The starting design is a 94-residue helical minibinder modelled against the RNA-binding protein KhpA from Chloroflexota.

Target sequence: MAETSDRNEEDTRDFSDEDGSPVDAMREMIEYIARALASNPDNVSVTDEGDGDHIFLRLSVDDEDKGKVIGRNGRVAQSMRSLLRVAAVKTDTRVSLEID

Starting binder: SSLYLRAVVVALRLLFELVGVNDPAKLKEYIKSGDPDFPITDSQLDEIIKKAAKEAKKQPLSPKFRRFFSEDPEVVSALIEFIFDIAAEALEDD

Computed backbone of the complex, before any changes:
């Protein structure tokens, strides 16, 4: 049966959602690292919060795993924040990490 | 082994994705150029890289991460610094 349409434009559509955004890529990166650090990786979750001005990635882990994602003197948390800051600058996004 | 060594393996897997190189010897050169004073022996580094390469073949990371950060030298450098920080934590957790 006959072809109905030749093509459509999907780049920068009205619904350019966060699913294909660099924020989602950075969230996945943090989640991946945090799951490796956790004794219970199934309880690791990372959510993005905020609005168009500033996005917070909220990392949640079990209480027994908090020390592991923070590290001595906050070294691990600071290292994750530094990595995230470089990635956020490269994608022109305002994203920061909050650890519960 | 230690939880922090597991995290180093994951971070090395992320590095594989960024540089697009599946050659462990080249990855090792990238890592050693970042901080030659770090006290990981060549044998230990070879073992960790081999594990990371094997894990990368089993379950590659999301294309989203590679799409946005592939071969970006500042992101690569930041990831290498992250690897060293996690490795240092692992050594202190002795």
């Amino acid at each position: 049966m006959a072809e109905t349409s030749d093509r459509n434009e999907e780049d920068t559509r009205d619904f350019s959602d966060e699913d294909g955004s660099p924020v989602d890529a950075m969230r996945e990166m943090i989640e991946y690292i945090a799951r490796a650090l956790a004794s219970n990786p199934d309880n690791v979750s990372v959510t993005d919060e905020g609005d168009g001005d500033h996005i917070f990635l909220r990392l949640s882990v079990d209480d027994e795993d908090k020390g592991k994602v923070i590290g001595r003197n906050g070294r691990v948390a600071q290292s994750m924040r530094s990595l995230l800051r470089v990635a956020a600058v490269k994608t022109d996004t305002r994203v920061s990490l909050e650890i519960d | 082994s230690s939880l922090y060594l597991r995290a180093v393996v994951v971070a090395l897997r992320l590095l594989f994705e960024l540089v697009g190189v599946n050659d462990p010897a080249k990855l090792k050169e990238y890592i050693k150029s970042g901080d030659p004073d770090f006290p990981i022996t060549d044998s230990q580094l070879d073992e960790i890289i081999k594990k990371a390469a094997k894990e990368a073949k089993k379950q590659p990371l999301s294309p989203k991460f590679r799409r946005f950060f592939s071969e970006d030298p500042e992101v690569v450098s930041a990831l290498i610094e992250f690897i060293f920080d996690i490795a240092a934590e692992a050594l202190e957790d002795d």

Binder helix 1 lies against target Y32, I33, A36 and L37. Helix 4 reaches target M26, M29, A87 and T91, while helix 5 follows the target from G71 to K90. Every structure and binding effect here, however plausible, is computed rather than measured.

Each step alters the current lead, initially the starting design. Changes carry forward only when they improve on it.

## Step 1: E74T

Binder E74 forms a salt bridge with target K90. Consider E74T: does it raise, lower or preserve binding?

Result: It lowers predicted binding. Threonine only grazes target V86, and losing the charge pair probably explains the cost.

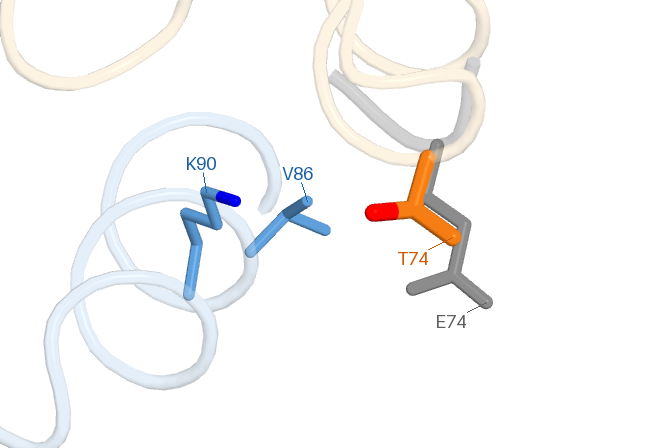
E74T, with the old side chain gray, the new one orange, and target V86 and K90 blue. These views use one predicted model apiece and draw its polar contacts as dashes; some don't hold up in repeat predictions, and the text doesn't count them.

## Step 2: L14K

Binder L14 rests against target Y32 and I33. How does L14K compare with the current lead?

Result: Its predicted affinity falls short. Lysine keeps target Y32 but loses I33, suggesting that charge suits this nonpolar patch poorly.

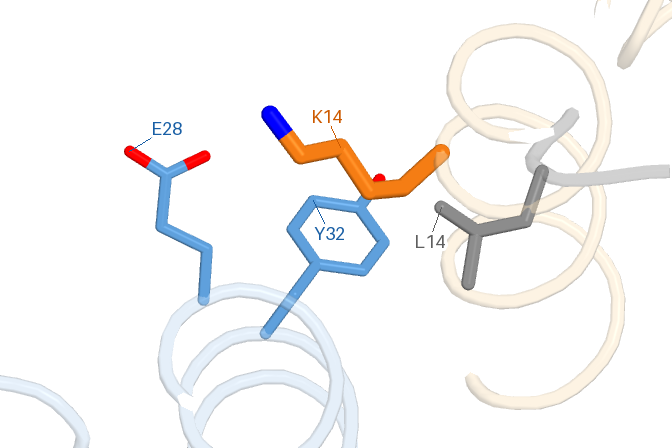
L14K near target E28 and Y32, with the old binder laid onto the new pose.

## Step 3: L3F+Y4H+D85N+E89T

Binder L3 touches target K68, and Y4 touches target L37. Binder D85 and E89 hydrogen-bond to target S79 and the R72 backbone, respectively. Is changing all four a good or bad idea?

Result: Bad idea; predicted binding drops sharply. No reliable bound arrangement emerges, so contacts cannot identify the cause.

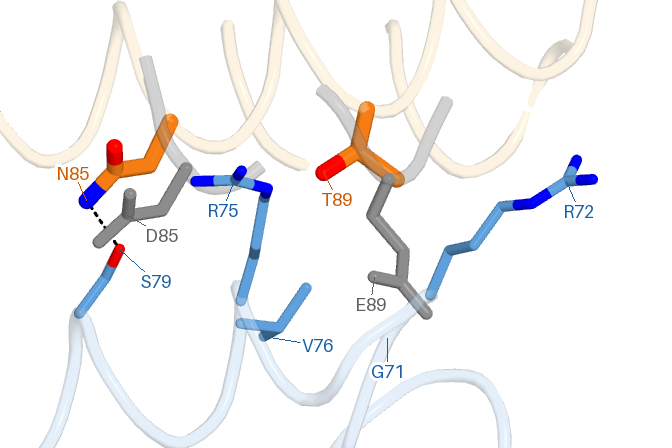
E89T and D85N near target R72, V76 and S79.

## Step 4: R6F+K64R+F68L+E89D

Binder R6 and E89 hydrogen-bond to the target backbone, K64 pairs with target D24, and F68 covers target G20 to P22. Do these changes raise, lower or preserve binding?

Result: They lower predicted binding. Binder R64 pairs with target E28, L68 keeps only target P22, and D89 meets target R75. The backbone bonds from binder positions 6 and 89 disappear, which may contribute.

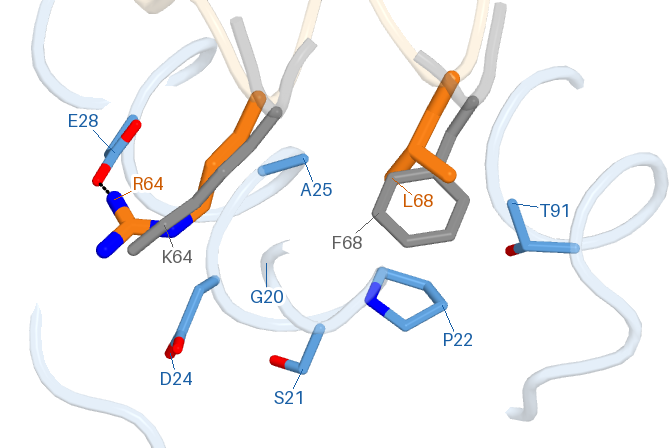
K64R and F68L near target P22, D24 and E28.

## Step 5: L79N

Binder L79 leans on target L83. How does L79N compare with the current lead?

Result: It falls far short in predicted affinity, with no dependable placement on the target. A polar amide probably disrupts the hydrophobic face of helix 5.

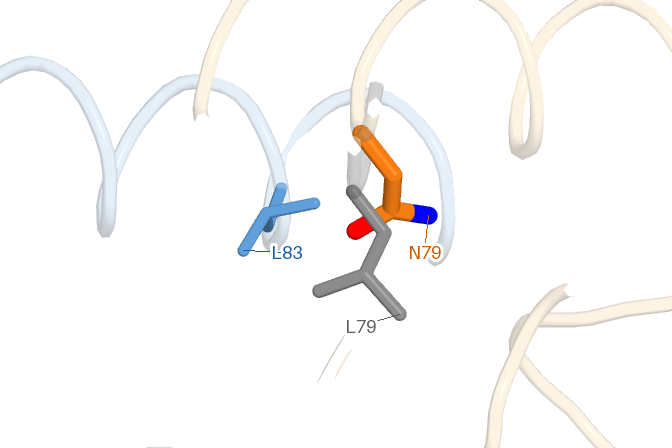
L79N beside target L83.

## Step 6: F69L

Binder F69 nestles among target M26, A87 and T91. F69L: good idea or bad?

Result: Bad idea; computed binding drops steeply. Leucine makes no lasting target contact and apparently lacks the ring's reach.

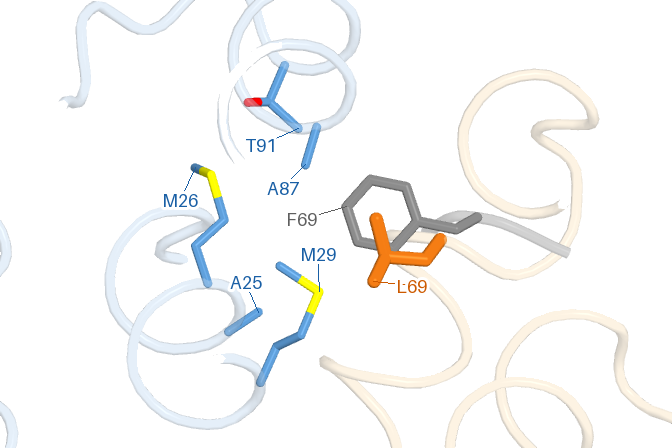
F69L near target M26, A87 and T91.

## Step 7: L3A+R13V+F68L+F82L

Binder L3 touches target K68, and R13 hydrogen-bonds to target Y32. Binder F68 covers target G20 to P22, and F82 meets target I33, S79, M80 and L83. Do these changes raise, lower or preserve binding?

Result: They raise predicted binding, and this variant becomes the current lead. Binder A3 meets target L37, V13 stays against target Y32, and L82 keeps target I33 and S79, while L68 makes only glancing contact. These sparser contacts do not explain the gain, and no single change can take the credit.

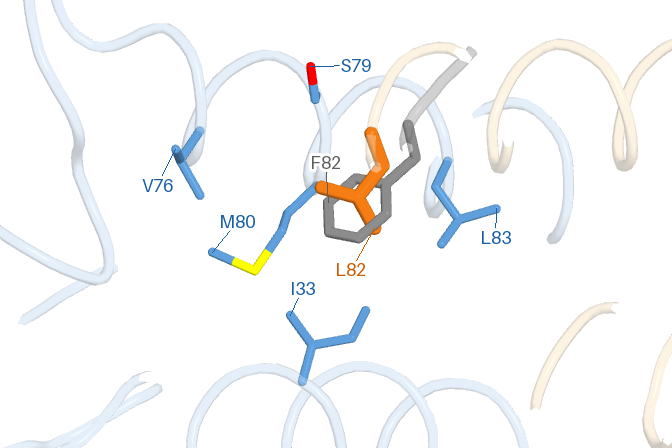
F82L near target I33, S79, M80 and L83.

## Step 8: L82R

Binder L82 sits against target I33 and S79. How does L82R compare with the current lead?

Result: Its expected affinity falls far short, and its placement becomes uncertain. Burying a charge in this largely nonpolar site is probably costly.

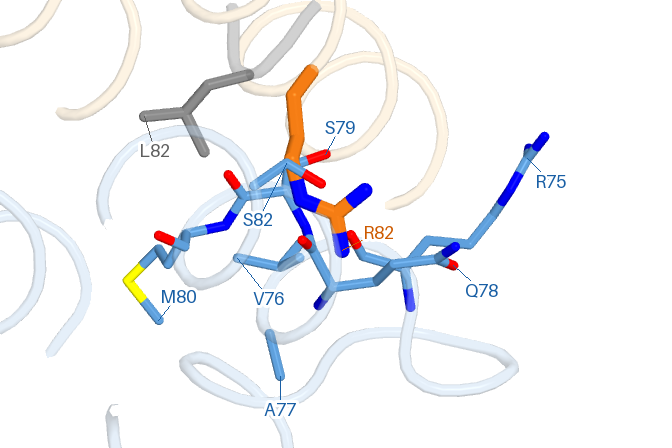
L82R laid onto the earlier design's pose, near target V76, S79 and M80.

## Step 9: R6K+K64Y+F65Q+E81R

Binder R6 bonds to the backbone of target A36 and A38, and F65 lies along target S21, D24, A25 and E28. Binder K64 skims target D17 and E18, and E81 skims target S79. Are these changes a good or bad idea?

Result: Bad idea; modelled binding drops greatly. The binder shifts, with Y64 reaching target F15 and Q65 bonding to the target A25 backbone. Binder K6 loses the backbone bonds, and R81 nears the like-charged target R75; either could hurt.

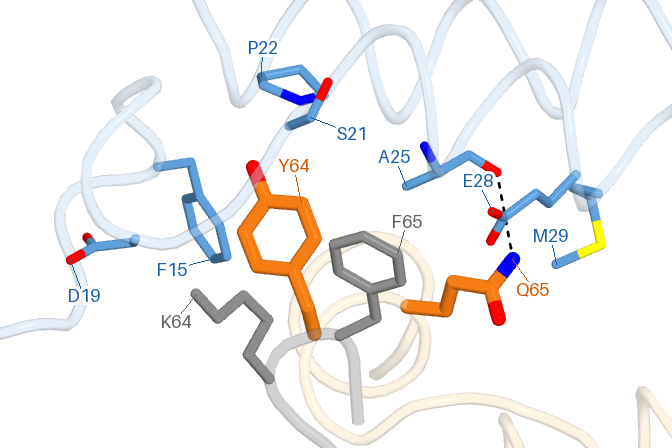
K64Y and F65Q near target F15, P22 and A25.

## Step 10: L68I

Binder L68 just brushes target A25 and T91. Consider L68I: does it raise, lower or preserve binding?

Result: It lowers predicted binding. Isoleucine reaches target P22, while binder V13 loses target Y32. Branching close to the backbone may suit helix 4 less well.

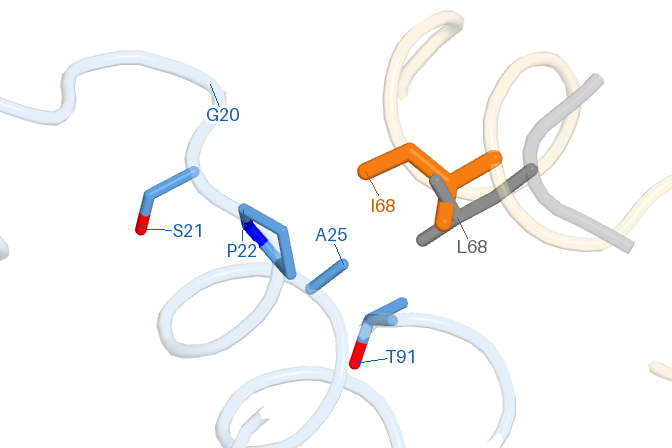
L68I near target P22, A25 and T91.

## Step 11: A3V+Y4L+F69Y+A78I

Binder A3 and Y4 touch target L37, F69 meets target A87, K90 and T91, and A78 meets target L83. How does this variant compare with the current lead?

Result: It falls short in computed affinity. Binder Y69 bonds to the target L83 backbone, and I78 adds target S79 and S82. However, binder L4 disengages and E74 loses its salt bridge to target K90, possibly outweighing those gains.

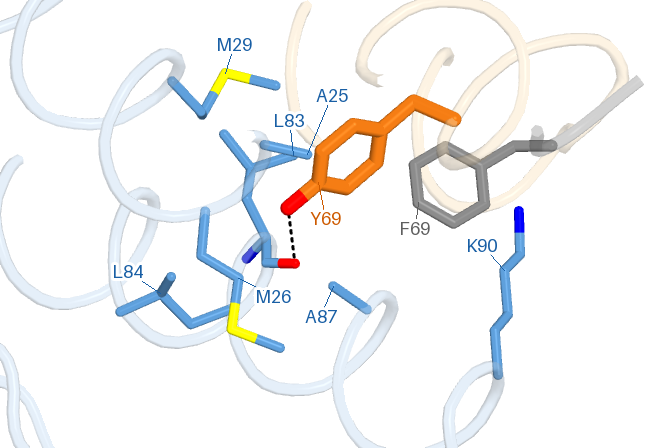
F69Y near target M29, L83 and A87.

## Step 12: R6M

Binder R6 hydrogen-bonds to the backbone of target A36 and A38. R6M: good idea or bad?

Result: Bad idea; predicted binding falls sharply. Methionine merely grazes target A36 and has no side-chain hydrogen-bond donor. Made alone, this change suggests that arginine's bonds matter.

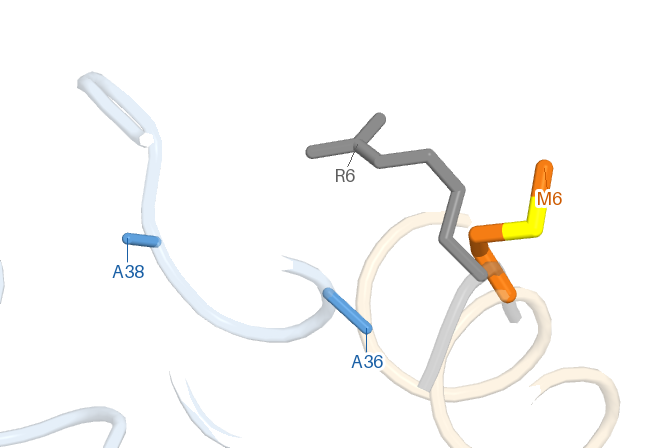
R6M beside target A36 and A38.

## Step 13: V75L

Binder V75 lightly touches target L83, V86 and K90. Consider V75L: does it raise, lower or preserve binding?

Result: It raises predicted binding and joins the current lead. Leucine settles against target L83, V86 and A87, and binder F69 regains target M26. The longer side chain probably fills space that valine leaves open.

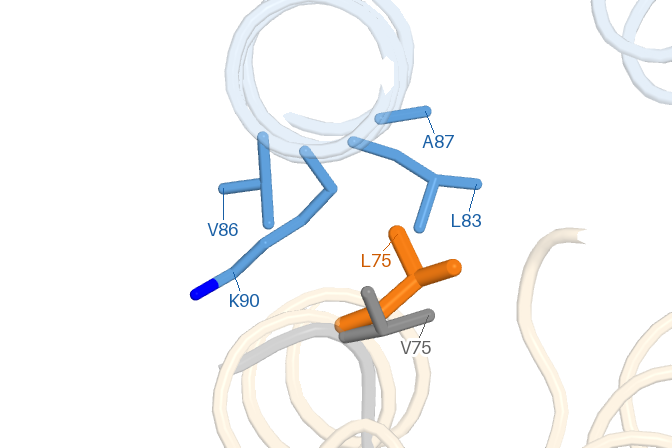
V75L near target L83, V86 and A87.

## Step 14: F65M

Binder F65 now rests on target M29. How does F65M compare with the current lead?

Result: Its modelled affinity falls short. Methionine touches target E28, M29 and Y32, but binder L14, P60 and L61 each give up a target contact. The rigid ring may support the surrounding packing better.

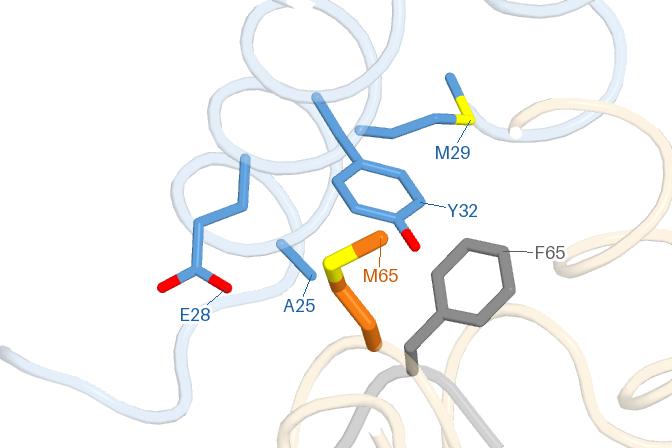
F65M near target E28, M29 and Y32.

## Step 15: Y4D+P60M+L61R+I86V

Binder Y4 touches target L37 and K68, loop residues P60 and L61 meet target Y32, and I86 meets target V76. Is changing them a good or bad idea?

Result: Bad idea; expected binding drops heavily. Binder M60 and V86 keep their partners, but D4 and R61 disengage and R6 loses its backbone bonds. Placing charges at packing positions is a plausible cause.

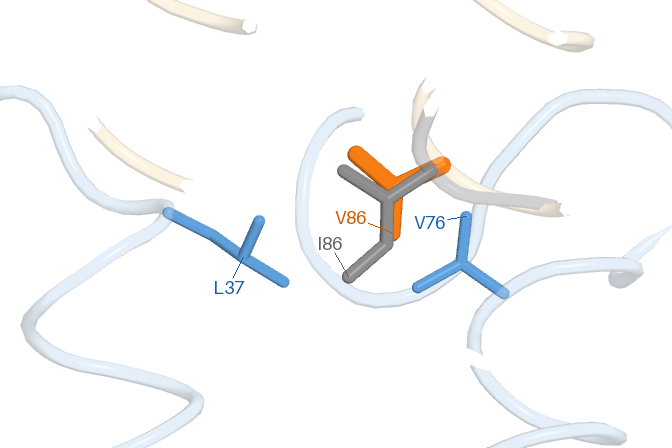
I86V near target L37 and V76.

## Step 16: V21T

Binder V21 lies in a loop with no persistent target contact. Does V21T raise, lower or preserve binding?

Result: It lowers predicted binding. Threonine also stays off the target, so direct contacts offer no explanation. Binder L14 loses target M29 and P60 loses target Y32, hinting at an indirect effect.

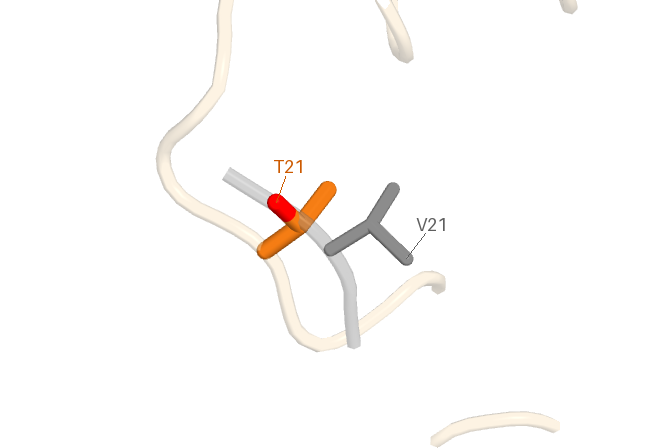
V21T, with no target residue close enough to draw.

## Step 17: A7L+L61F+F65E+L79M

Binder A7 touches target A36 and L37, and L61 touches target E28 and Y32. Binder F65 and L79 meet target M29 and L83, respectively. How does this variant compare with the current lead?

Result: It falls far short in predicted affinity. Binder L7, F61 and M79 keep their partners, but E65 leaves target M29 and sits near target E28. Repulsion may contribute, though the changes are not separated.

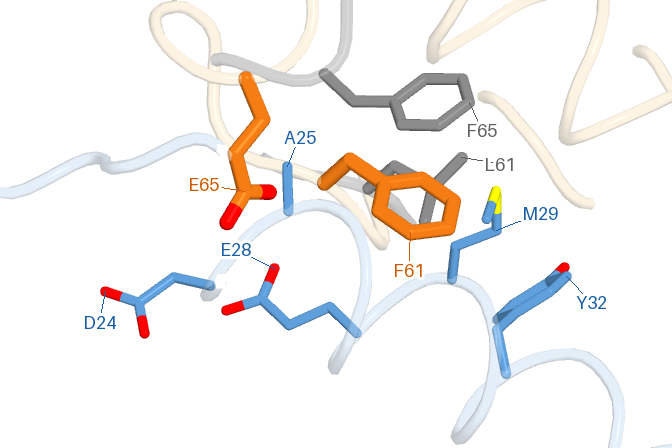
L61F and F65E near target E28, M29 and Y32.

## Step 18: L14W+F69S+L82F+E89L

Binder L14 meets target M29, Y32 and I33, while F69 meets target M26, A87 and T91. Binder L82 touches target S79 and M80, and E89 pairs with target R72. Are these changes a good or bad idea?

Result: Bad idea; computed binding drops steeply. Binder F82 adds target I33 and L83, but W14 leaves target Y32 and I33, S69 disengages, and L89 loses target R72. Together, the losses probably outweigh the added packing.

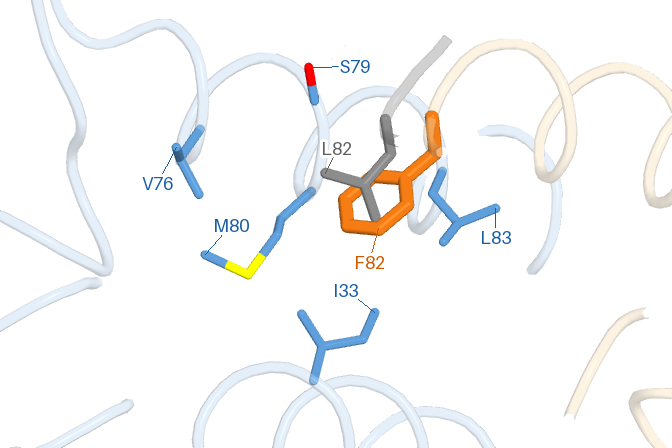
L82F near target I33, S79, M80 and L83.

## The resulting design

The best design carries L3A+R13V+F68L+F82L from step 7 and V75L from step 13. It is predicted to bind far better than the start, with a confidently modelled interface.

Final binder: SSAYLRAVVVALVLLFELVGVNDPAKLKEYIKSGDPDFPITDSQLDEIIKKAAKEAKKQPLSPKFRRLFSEDPELVSALIELIFDIAAEALEDD

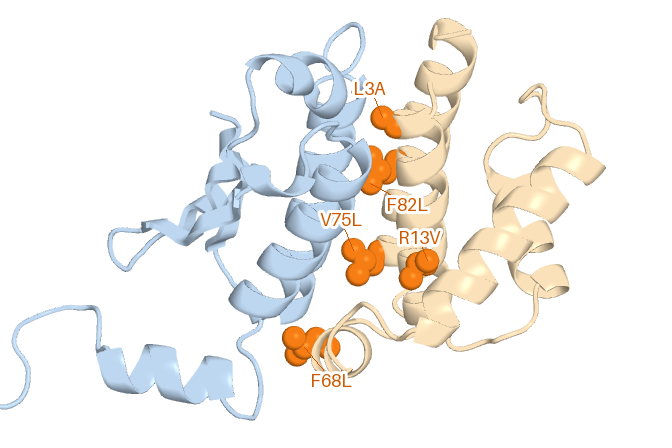
The whole final complex, with the target pale blue, the binder pale orange, and side chains that differ from the start as orange spheres.

The predictions favor a closely fitted hydrophobic center. On the binder, that means leucine at 14 against target M29, Y32 and I33, leucines at 75 and 79 against target L83, and a nonpolar residue at 82 beside target S79 and M80. Phenylalanine is favored at binder 65, on target M29, and at 69, among target M26, A87 and T91.

Around that center, they favor binder R6 bonding to the backbone of target A36 and A38. They also support acidic binder residues at 74, 85 and 89, near target K90, R75 and R72 respectively, although the E74 salt bridge is absent from the final model and the other two are changed only in combinations.

They disfavor charged or polar side chains in the center, a smaller residue at binder 69, and probably like charges facing target E28 or R75. Even conservative changes at the edge or away from the interface, such as L68I and V21T, can cost predicted affinity.